Designing a nanobody against a Bacillales radical SAM protein

The target is a radical SAM protein from Bacillales, possibly just one domain of it.

Target sequence: MSNYFHYVERLGIEIPVLDVDWEAYPSEVRVEILLRWEQIRGAIPDRIMKLEASIIYKQNQLDREDDFPTSCRLNSEIADLASIINDLHLWFRVNQDLESKTHH

Starting nanobody, numbered sequentially along the chain: QVQLQESGGGLVQAGGSLRLSCAASGSTGTPVFTDWDRQAPGKQRELVATIYLSGGTDYADSVKGRFTISRDNAKNTVYLQMNSLKPEDTAVYYCNALYKDSSGNVNEYWGQGTQVTVSS

Here is the predicted structure of the unmutated complex.
Amino acid sequence: MSNYFHYVERLGIEIPVLDVDWEAYPSEVRVEILLRWEQIRGAIPDRIMKLEASIIYKQNQLDREDDFPTSCRLNSEIADLASIINDLHLWFRVNQDLESKTHH
Amino acid sequence: QVQLQESGGGLVQAGGSLRLSCAASGSTGTPVFTDWDRQAPGKQRELVATIYLSGGTDYADSVKGRFTISRDNAKNTVYLQMNSLKPEDTAVYYCNALYKDSSGNVNEYWGQGTQVTVSS
């Protein structure tokens, strides 16, 4: 099981990492991978929602911030959160088939 | 204006259980999420558990299988059931919640904290 998923701390989830074509896995292994991926994928919308709320909170702070170094930090944090959200959206769209030859 | 009040903390022996409550007053709905955080003396605050508007939940690895977050919308209260407590769970526990207001802005609120002490 661990050979098929890798935890990505930046995203806070495991993502599938497949080393051969999907069709080369035994059917039992494919079922296990799909079940695990569906569980992980199901949590993505809630994680996105929380990250979006964090961006809104930081944007509100930025609107009131007069200190330039603090404003720069807030802008960088917002950009990082937006990048994470973007990647989570991409992973959420990976279908249950987990096609290894498809790029996203 | 939303106010959050934690309760349910106290002194308990290792292996024991406590249930924390985070009661919200002044709210006009279910928050986008509610977190339980904790802070031990001399340590940084850490996230323990989250319950989302959807009802989904998430837990820190250190508490998975021992703690359960839940919500009673009729009482505007979020609970943290803490089982199999360990001395390292000793901390002040805070709830925080994020709400949308009528203008579409988001506001984050924190409670005052409740002390949990687990003796060995």
């Amino acid at each position: 099981m661990s050979n098929y998923f890798h935890y990505v701390e930046r995203l806070g989830i495991e993502i599938p990492v497949l080393d051969v074509d999907w069709e080369a896995y035994p059917s039992e292994v494919r079922v296990e991978i799909l079940l695990r991926w569906e569980q992980i994928r199901g949590a993505i919308p809630d994680r996105i929602m929380k990250l979006e709320a964090s961006i809104i909170y930081k944007q509100n702070q930025l609107d009131r911030e007069d200190d330039f170094p603090t404003s720069c930090r807030l802008n960088s944090e917002i950009a990082d959160l937006a990048s994470i959200i973007n990647d989570l959206h991409l992973w959420f769209r990976v279908n249950q088939d987990l096609e290894s030859k498809t790029h996203h | 204006q939303v106010q959050l009040q934690e309760s349910g903390g106290g002194l308990v022996q290792a292996g024991g259980s406590l249930r924390l409550s985070c009661a919200a007053s002044g709210s006009t709905g279910t928050p986008v999420f509610t977190d339980w955080d904790r802070q031990a003396p001399g340590k940084q605050r850490e996230l323990v558990a989250t319950i989302y508007l959807s009802g989904g939940t998430d837990y820190a690895d250190s508490v998975k299988g021992r703690f359960t977050i839940s919500r009673d919308n009729a009482k505007n209260t979020v609970y943290l059931q803490m089982n199999s407590l360990k001395p390292e769970d000793t901390a002040v526990y805070y709830c925080n919640a994020l709400y949308k207001d009528s203008s579409g802005n988001v506001n984050e609120y924190w409670g005052q904290g409740t002390q949990v002490t687990v003796s060995s």

Nothing here was tested at the bench, so every structure and every change in binding is a computed prediction.

Trial 1. V106L, in the nanobody's CDR3, is expected to give a weaker binder than the starting design. Leucine adds a carbon to an already hydrophobic side chain. Neither version can be placed reliably on the target, so there are no contacts to explain the drop. The starting design remains the running best.

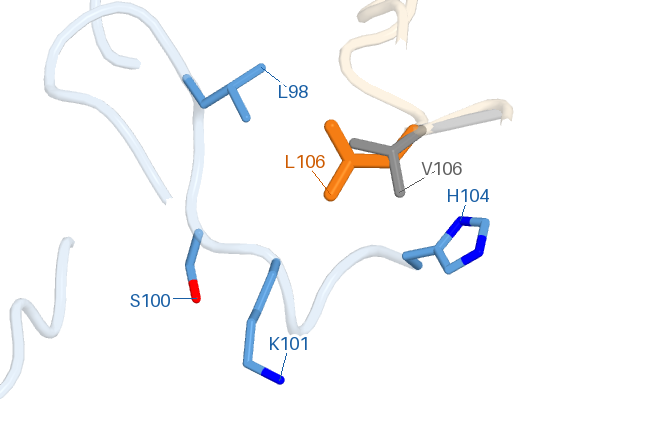
V106L, with the old binder laid onto the new pose, shows the old side chain in gray, the new one in orange and target L98, S100, K101 and H104 in blue. In every panel, a dashed line is a polar contact in that particular model; the discussion ignores those that don't recur across predictions.

Trial 2. With G56S in CDR2, the expectation is a weaker binder. Serine adds a hydroxyl and allows fewer backbone shapes than glycine, but the binding position is uncertain before and after, which leaves the cause open.

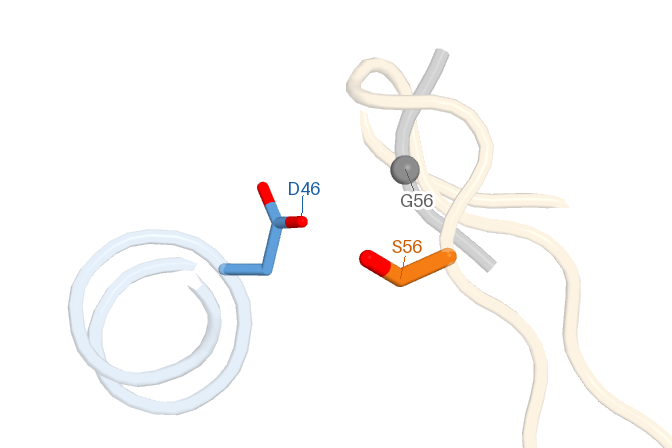
G56S is shown with target D46.

Trial 3. The CDR2 mutation Y52P is expected to make a weaker binder. Proline removes an aromatic ring and constrains the backbone. Either change could matter, and without a dependable model of the complex they cannot be told apart.

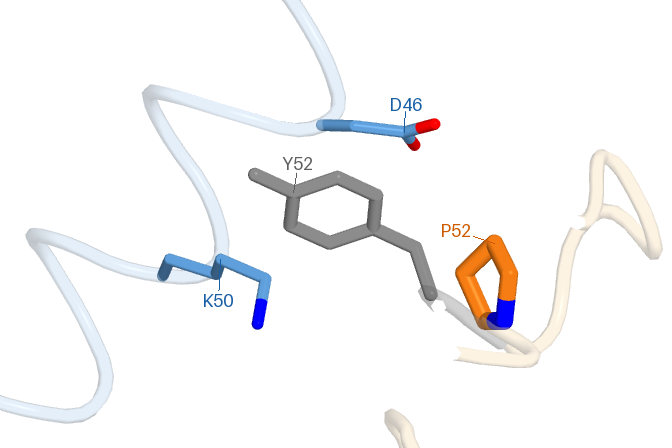
Y52P is shown with target D46 and K50.

Trial 4. V32L, in CDR1, is expected to be a stronger binder and becomes the running best. The nanobody now settles into a credible position on a helical stretch of the target, with L32 resting against target M49. Leucine reaches farther than valine, which plausibly helps it meet methionine's flexible, nonpolar side chain.

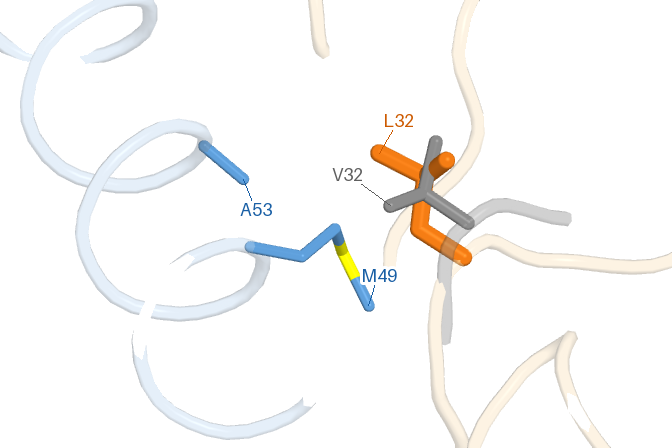
V32L is shown with target M49 and A53.

Trial 5. Adding T50W in CDR2 is expected to yield a much weaker binder than the running best. The nanobody's T50 forms a hydrogen bond with the target's K50, whereas the tryptophan variant has no reliable placement. Losing the hydroxyl and forcing a large ring into its space may both contribute.

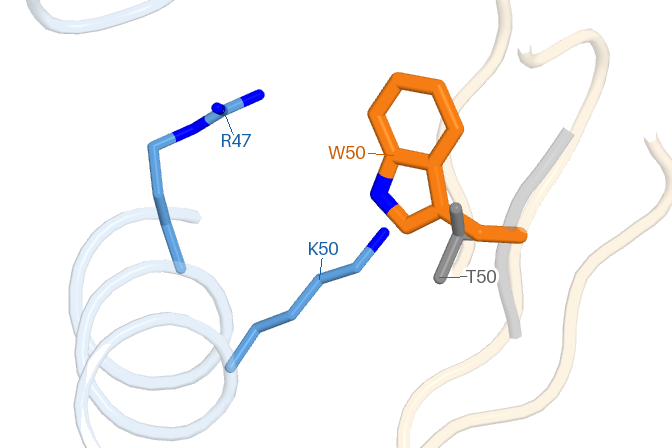
T50W, laid onto the earlier design's pose, is shown with target R47 and K50.

Trial 6. L53K, also in CDR2, is expected to be a weaker binder. L53 has no consistent contact with the target, yet replacing it with charged lysine makes the whole arrangement uncertain. The contacts do not explain this, though an indirect effect on the loop is possible.

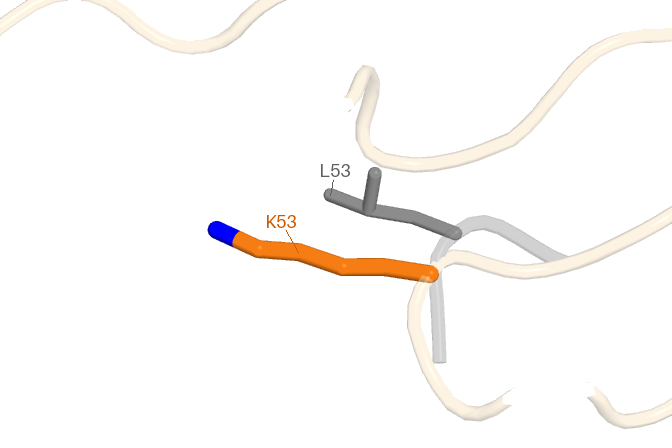
L53K is shown with no target residue near enough to draw.

Trial 7. For Y52L, the model expects a much weaker binder. In the running best, Y52 lies against target D46, M49 and K50, and with leucine there the model no longer finds a convincing complex. Hydrophobicity alone seems insufficient, perhaps because tyrosine's broad, flat ring covers a surface that leucine cannot.

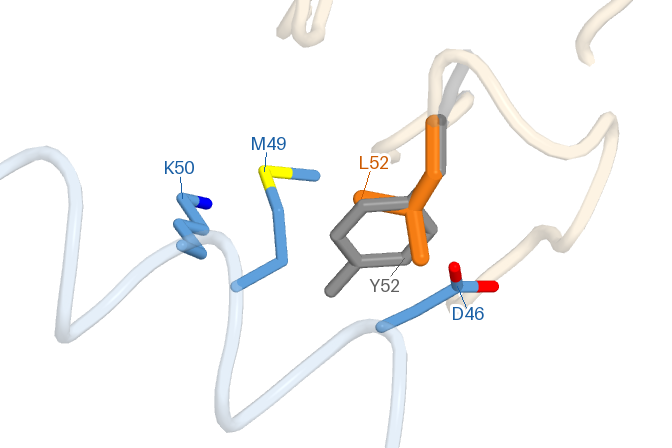
Y52L, laid onto the earlier design's pose, is shown with target D46, M49 and K50.

Trial 8. L98F, in CDR3, is expected to be a much stronger binder, and the running best is now V32L/L98F. The nanobody's L98 sits against target A53, while F98 meets target Y57 instead. Nanobody N105 also comes into contact with target N60. Pairing aromatic rings probably helps, and may seat CDR3 better along the helix.

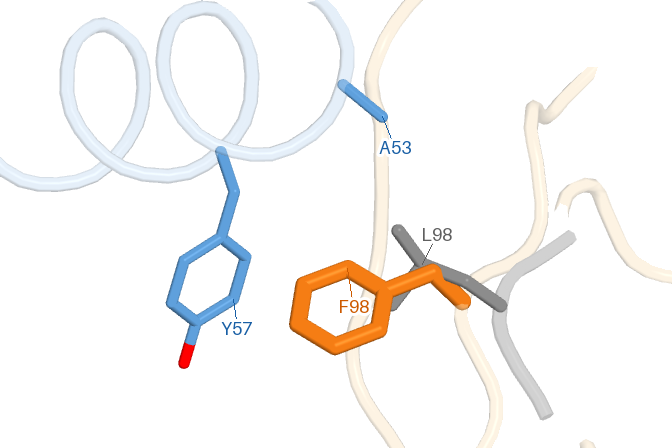
L98F is shown with target A53 and Y57.

Trial 9. Y52N is expected to produce a much weaker binder than the new running best. The tyrosine's contacts with target D46, M49 and K50 give way to an uncertain docking. Asparagine can form hydrogen bonds, but its short polar side chain apparently cannot replace the ring's surface.

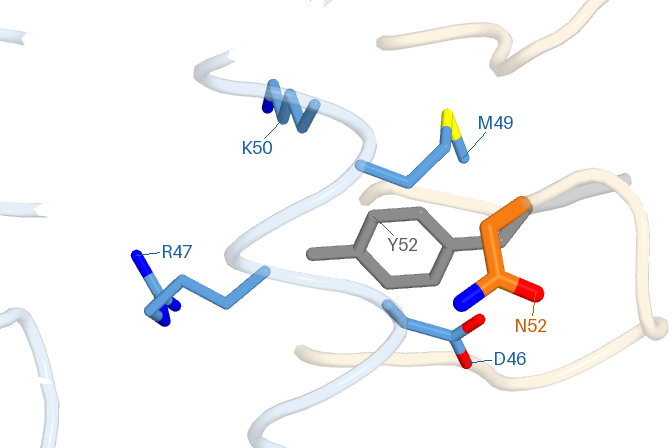
Y52N, laid onto the earlier design's pose, is shown with target D46, R47, M49 and K50.

Trial 10. With Y52I, a much weaker binder is expected. Branched, nonpolar isoleucine takes the place of the ring lying over target D46, M49 and K50, and the complex becomes unreliable. Proline, leucine, asparagine and isoleucine are all smaller than tyrosine and nonaromatic, which suggests that its size and shape matter here.

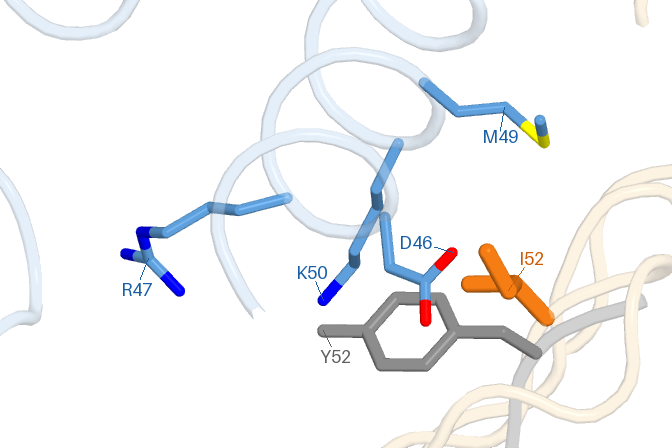
Y52I is shown with target D46, R47, M49 and K50.

Trial 11. F33L, in CDR1, is expected to be a much weaker binder. F33 presses against target K50, and the leucine variant cannot be positioned with any certainty. Lysine has a long hydrocarbon stem beneath its charged tip, and an aromatic face probably suits both parts better than leucine does.

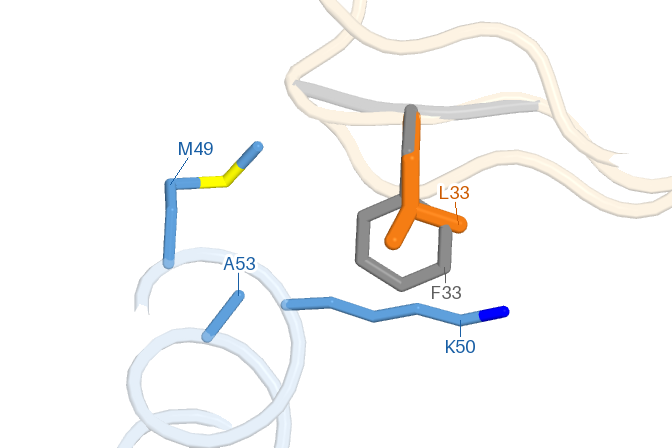
F33L, laid onto the earlier design's pose, is shown with target M49, K50 and A53.

Trial 12. The CDR3 charge reversal E108K is expected to give a stronger binder, making V32L/L98F/E108K the running best. E108 both touches target Y57 and hydrogen-bonds to it, while K108 keeps only the packing. The contacts alone therefore do not explain the gain. Lysine's positive charge may be favorable near the ring, or near this acidic target generally.

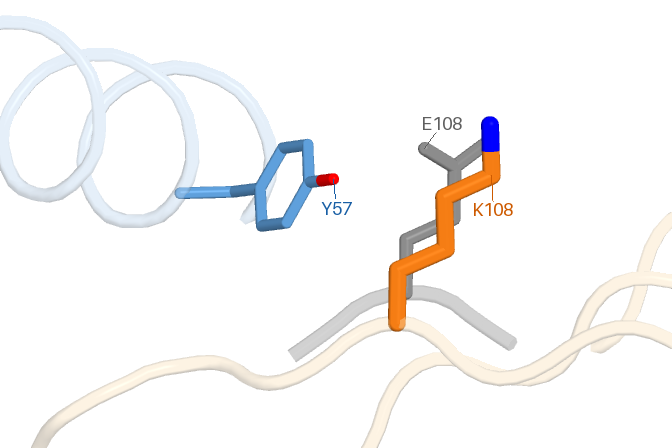
E108K is shown with target Y57.

Trial 13. V106F is expected to make a much weaker binder. V106 nestles among target A53, I56 and Y57, but F106 touches only I56, and nanobody N105 loses its hydrogen bond to target N60. Nanobody F33 gains contact with target M49, and F98 with target A53, evidently without compensating. The ring is probably too bulky for a spot that fits valine.

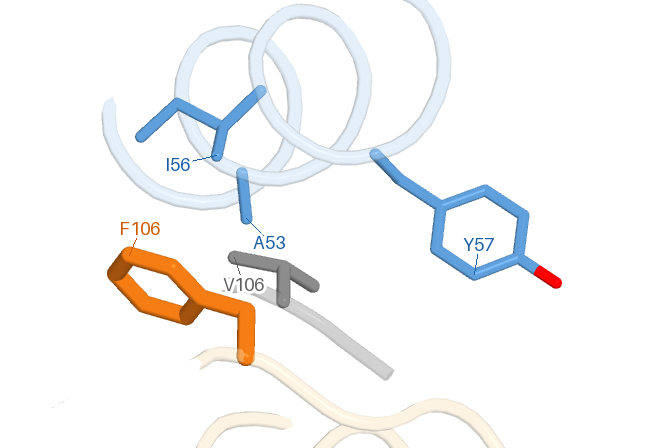
V106F is shown with target A53, I56 and Y57.

Trial 14. N105D, in CDR3, is expected to bind about as well as the running best, which stays unchanged. N105 lies against target N60 and hydrogen-bonds to it, whereas D105 only grazes target I56 and N60. Giving up that bond costs little, so it may contribute less than its appearance suggests.

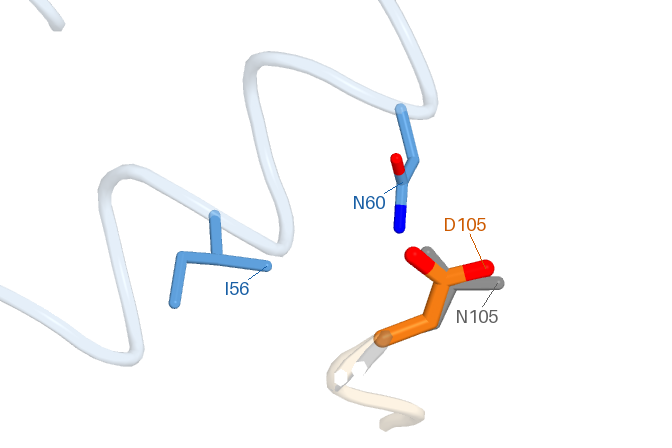
N105D is shown with target I56 and N60.

Trial 15. For K108F, the expectation is a much weaker binder. Like lysine, phenylalanine contacts target Y57, but the interface shifts elsewhere. Nanobody Y52 loses target M49, V106 loses target Y57, and N105 no longer hydrogen-bonds to target N60, while nanobody F33 picks up target M49. A rigid ring may fit here less easily than a flexible chain.

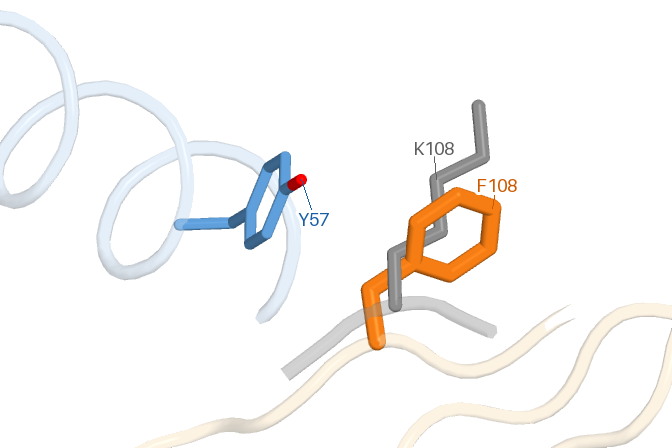
K108F is shown with target Y57.

Trial 16. L32H is expected to be a weaker binder. Both side chains touch target M49, so the difference probably lies in the quality of that contact. Histidine's polar ring is a less natural partner for methionine than leucine is.

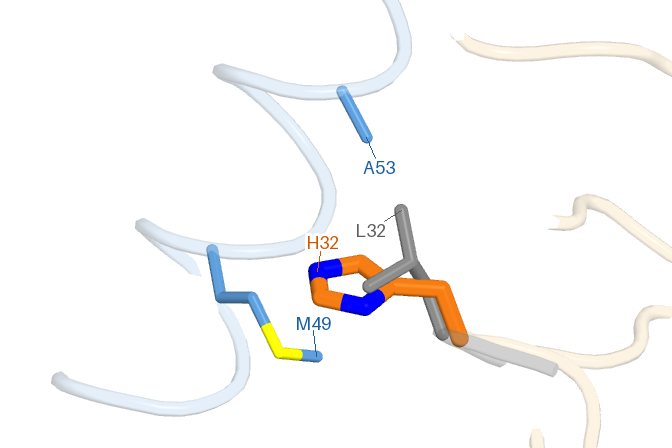
L32H is shown with target M49 and A53.

Trial 17. K108Y is expected to yield a much weaker binder. Y108 still touches target Y57, and nanobody F33 again gains target M49. The contact losses seen with K108F do not recur, so they cannot explain both results. Both rings fare poorly where glutamate and lysine do better, suggesting that this position prefers a flexible, charged side chain.

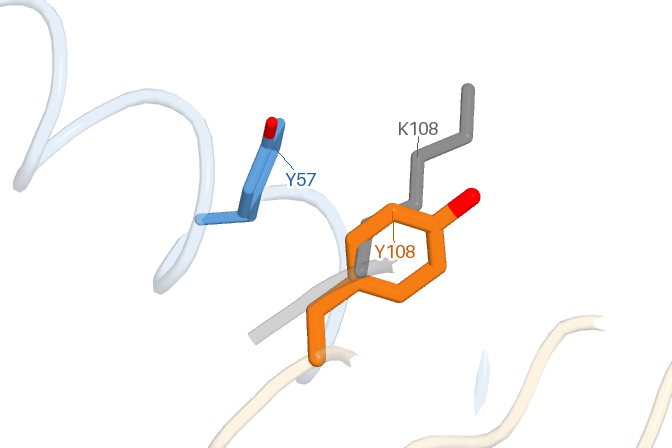
K108Y is shown with target Y57.

The best design overall is V32L/L98F/E108K. It is expected to be a much stronger binder than the starting nanobody, although confidence in its modelled interface is only moderate.

Final sequence: QVQLQESGGGLVQAGGSLRLSCAASGSTGTPLFTDWDRQAPGKQRELVATIYLSGGTDYADSVKGRFTISRDNAKNTVYLQMNSLKPEDTAVYYCNAFYKDSSGNVNKYWGQGTQVTVSS

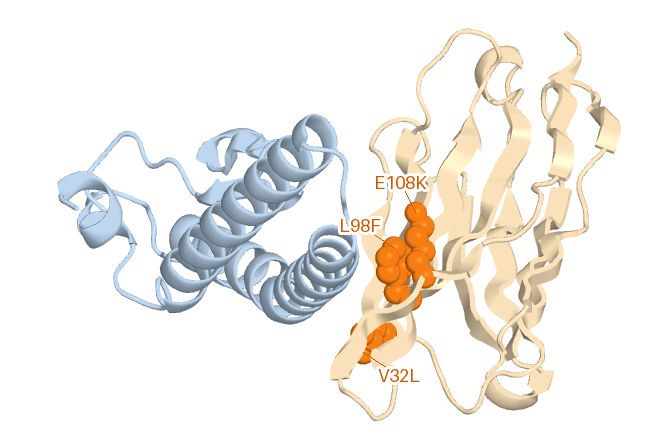
The final complex is shown with the target in pale blue, the binder in pale orange and the side chains that differ from the start as orange spheres.

The predictions favor a binder that follows the target's helical face from D46 to N60. At the D46 end, they favor aromatic rings, with nanobody Y52 over target D46, M49 and K50, and F33 against target K50. Nonpolar leucine at nanobody position 32 suits target M49, and small, polar T50 supplies a hydrogen bond to target K50. Nanobody D35 forms a salt bridge with target K50, D58 forms one with target R47, and S54 hydrogen-bonds to target D46, though no trial tests these nanobody positions.

Farther along the helix, the predictions favor surrounding target Y57 with an aromatic F98, a flexible, positive K108 and a compact V106 that also meets target A53 and I56. Nanobody position 105, beside target N60, accepts asparagine or aspartate. The changes to avoid are nonaromatic replacements at nanobody positions 33 and 52, bulky rings at 50, 106 and 108, histidine at 32 and lysine at 53.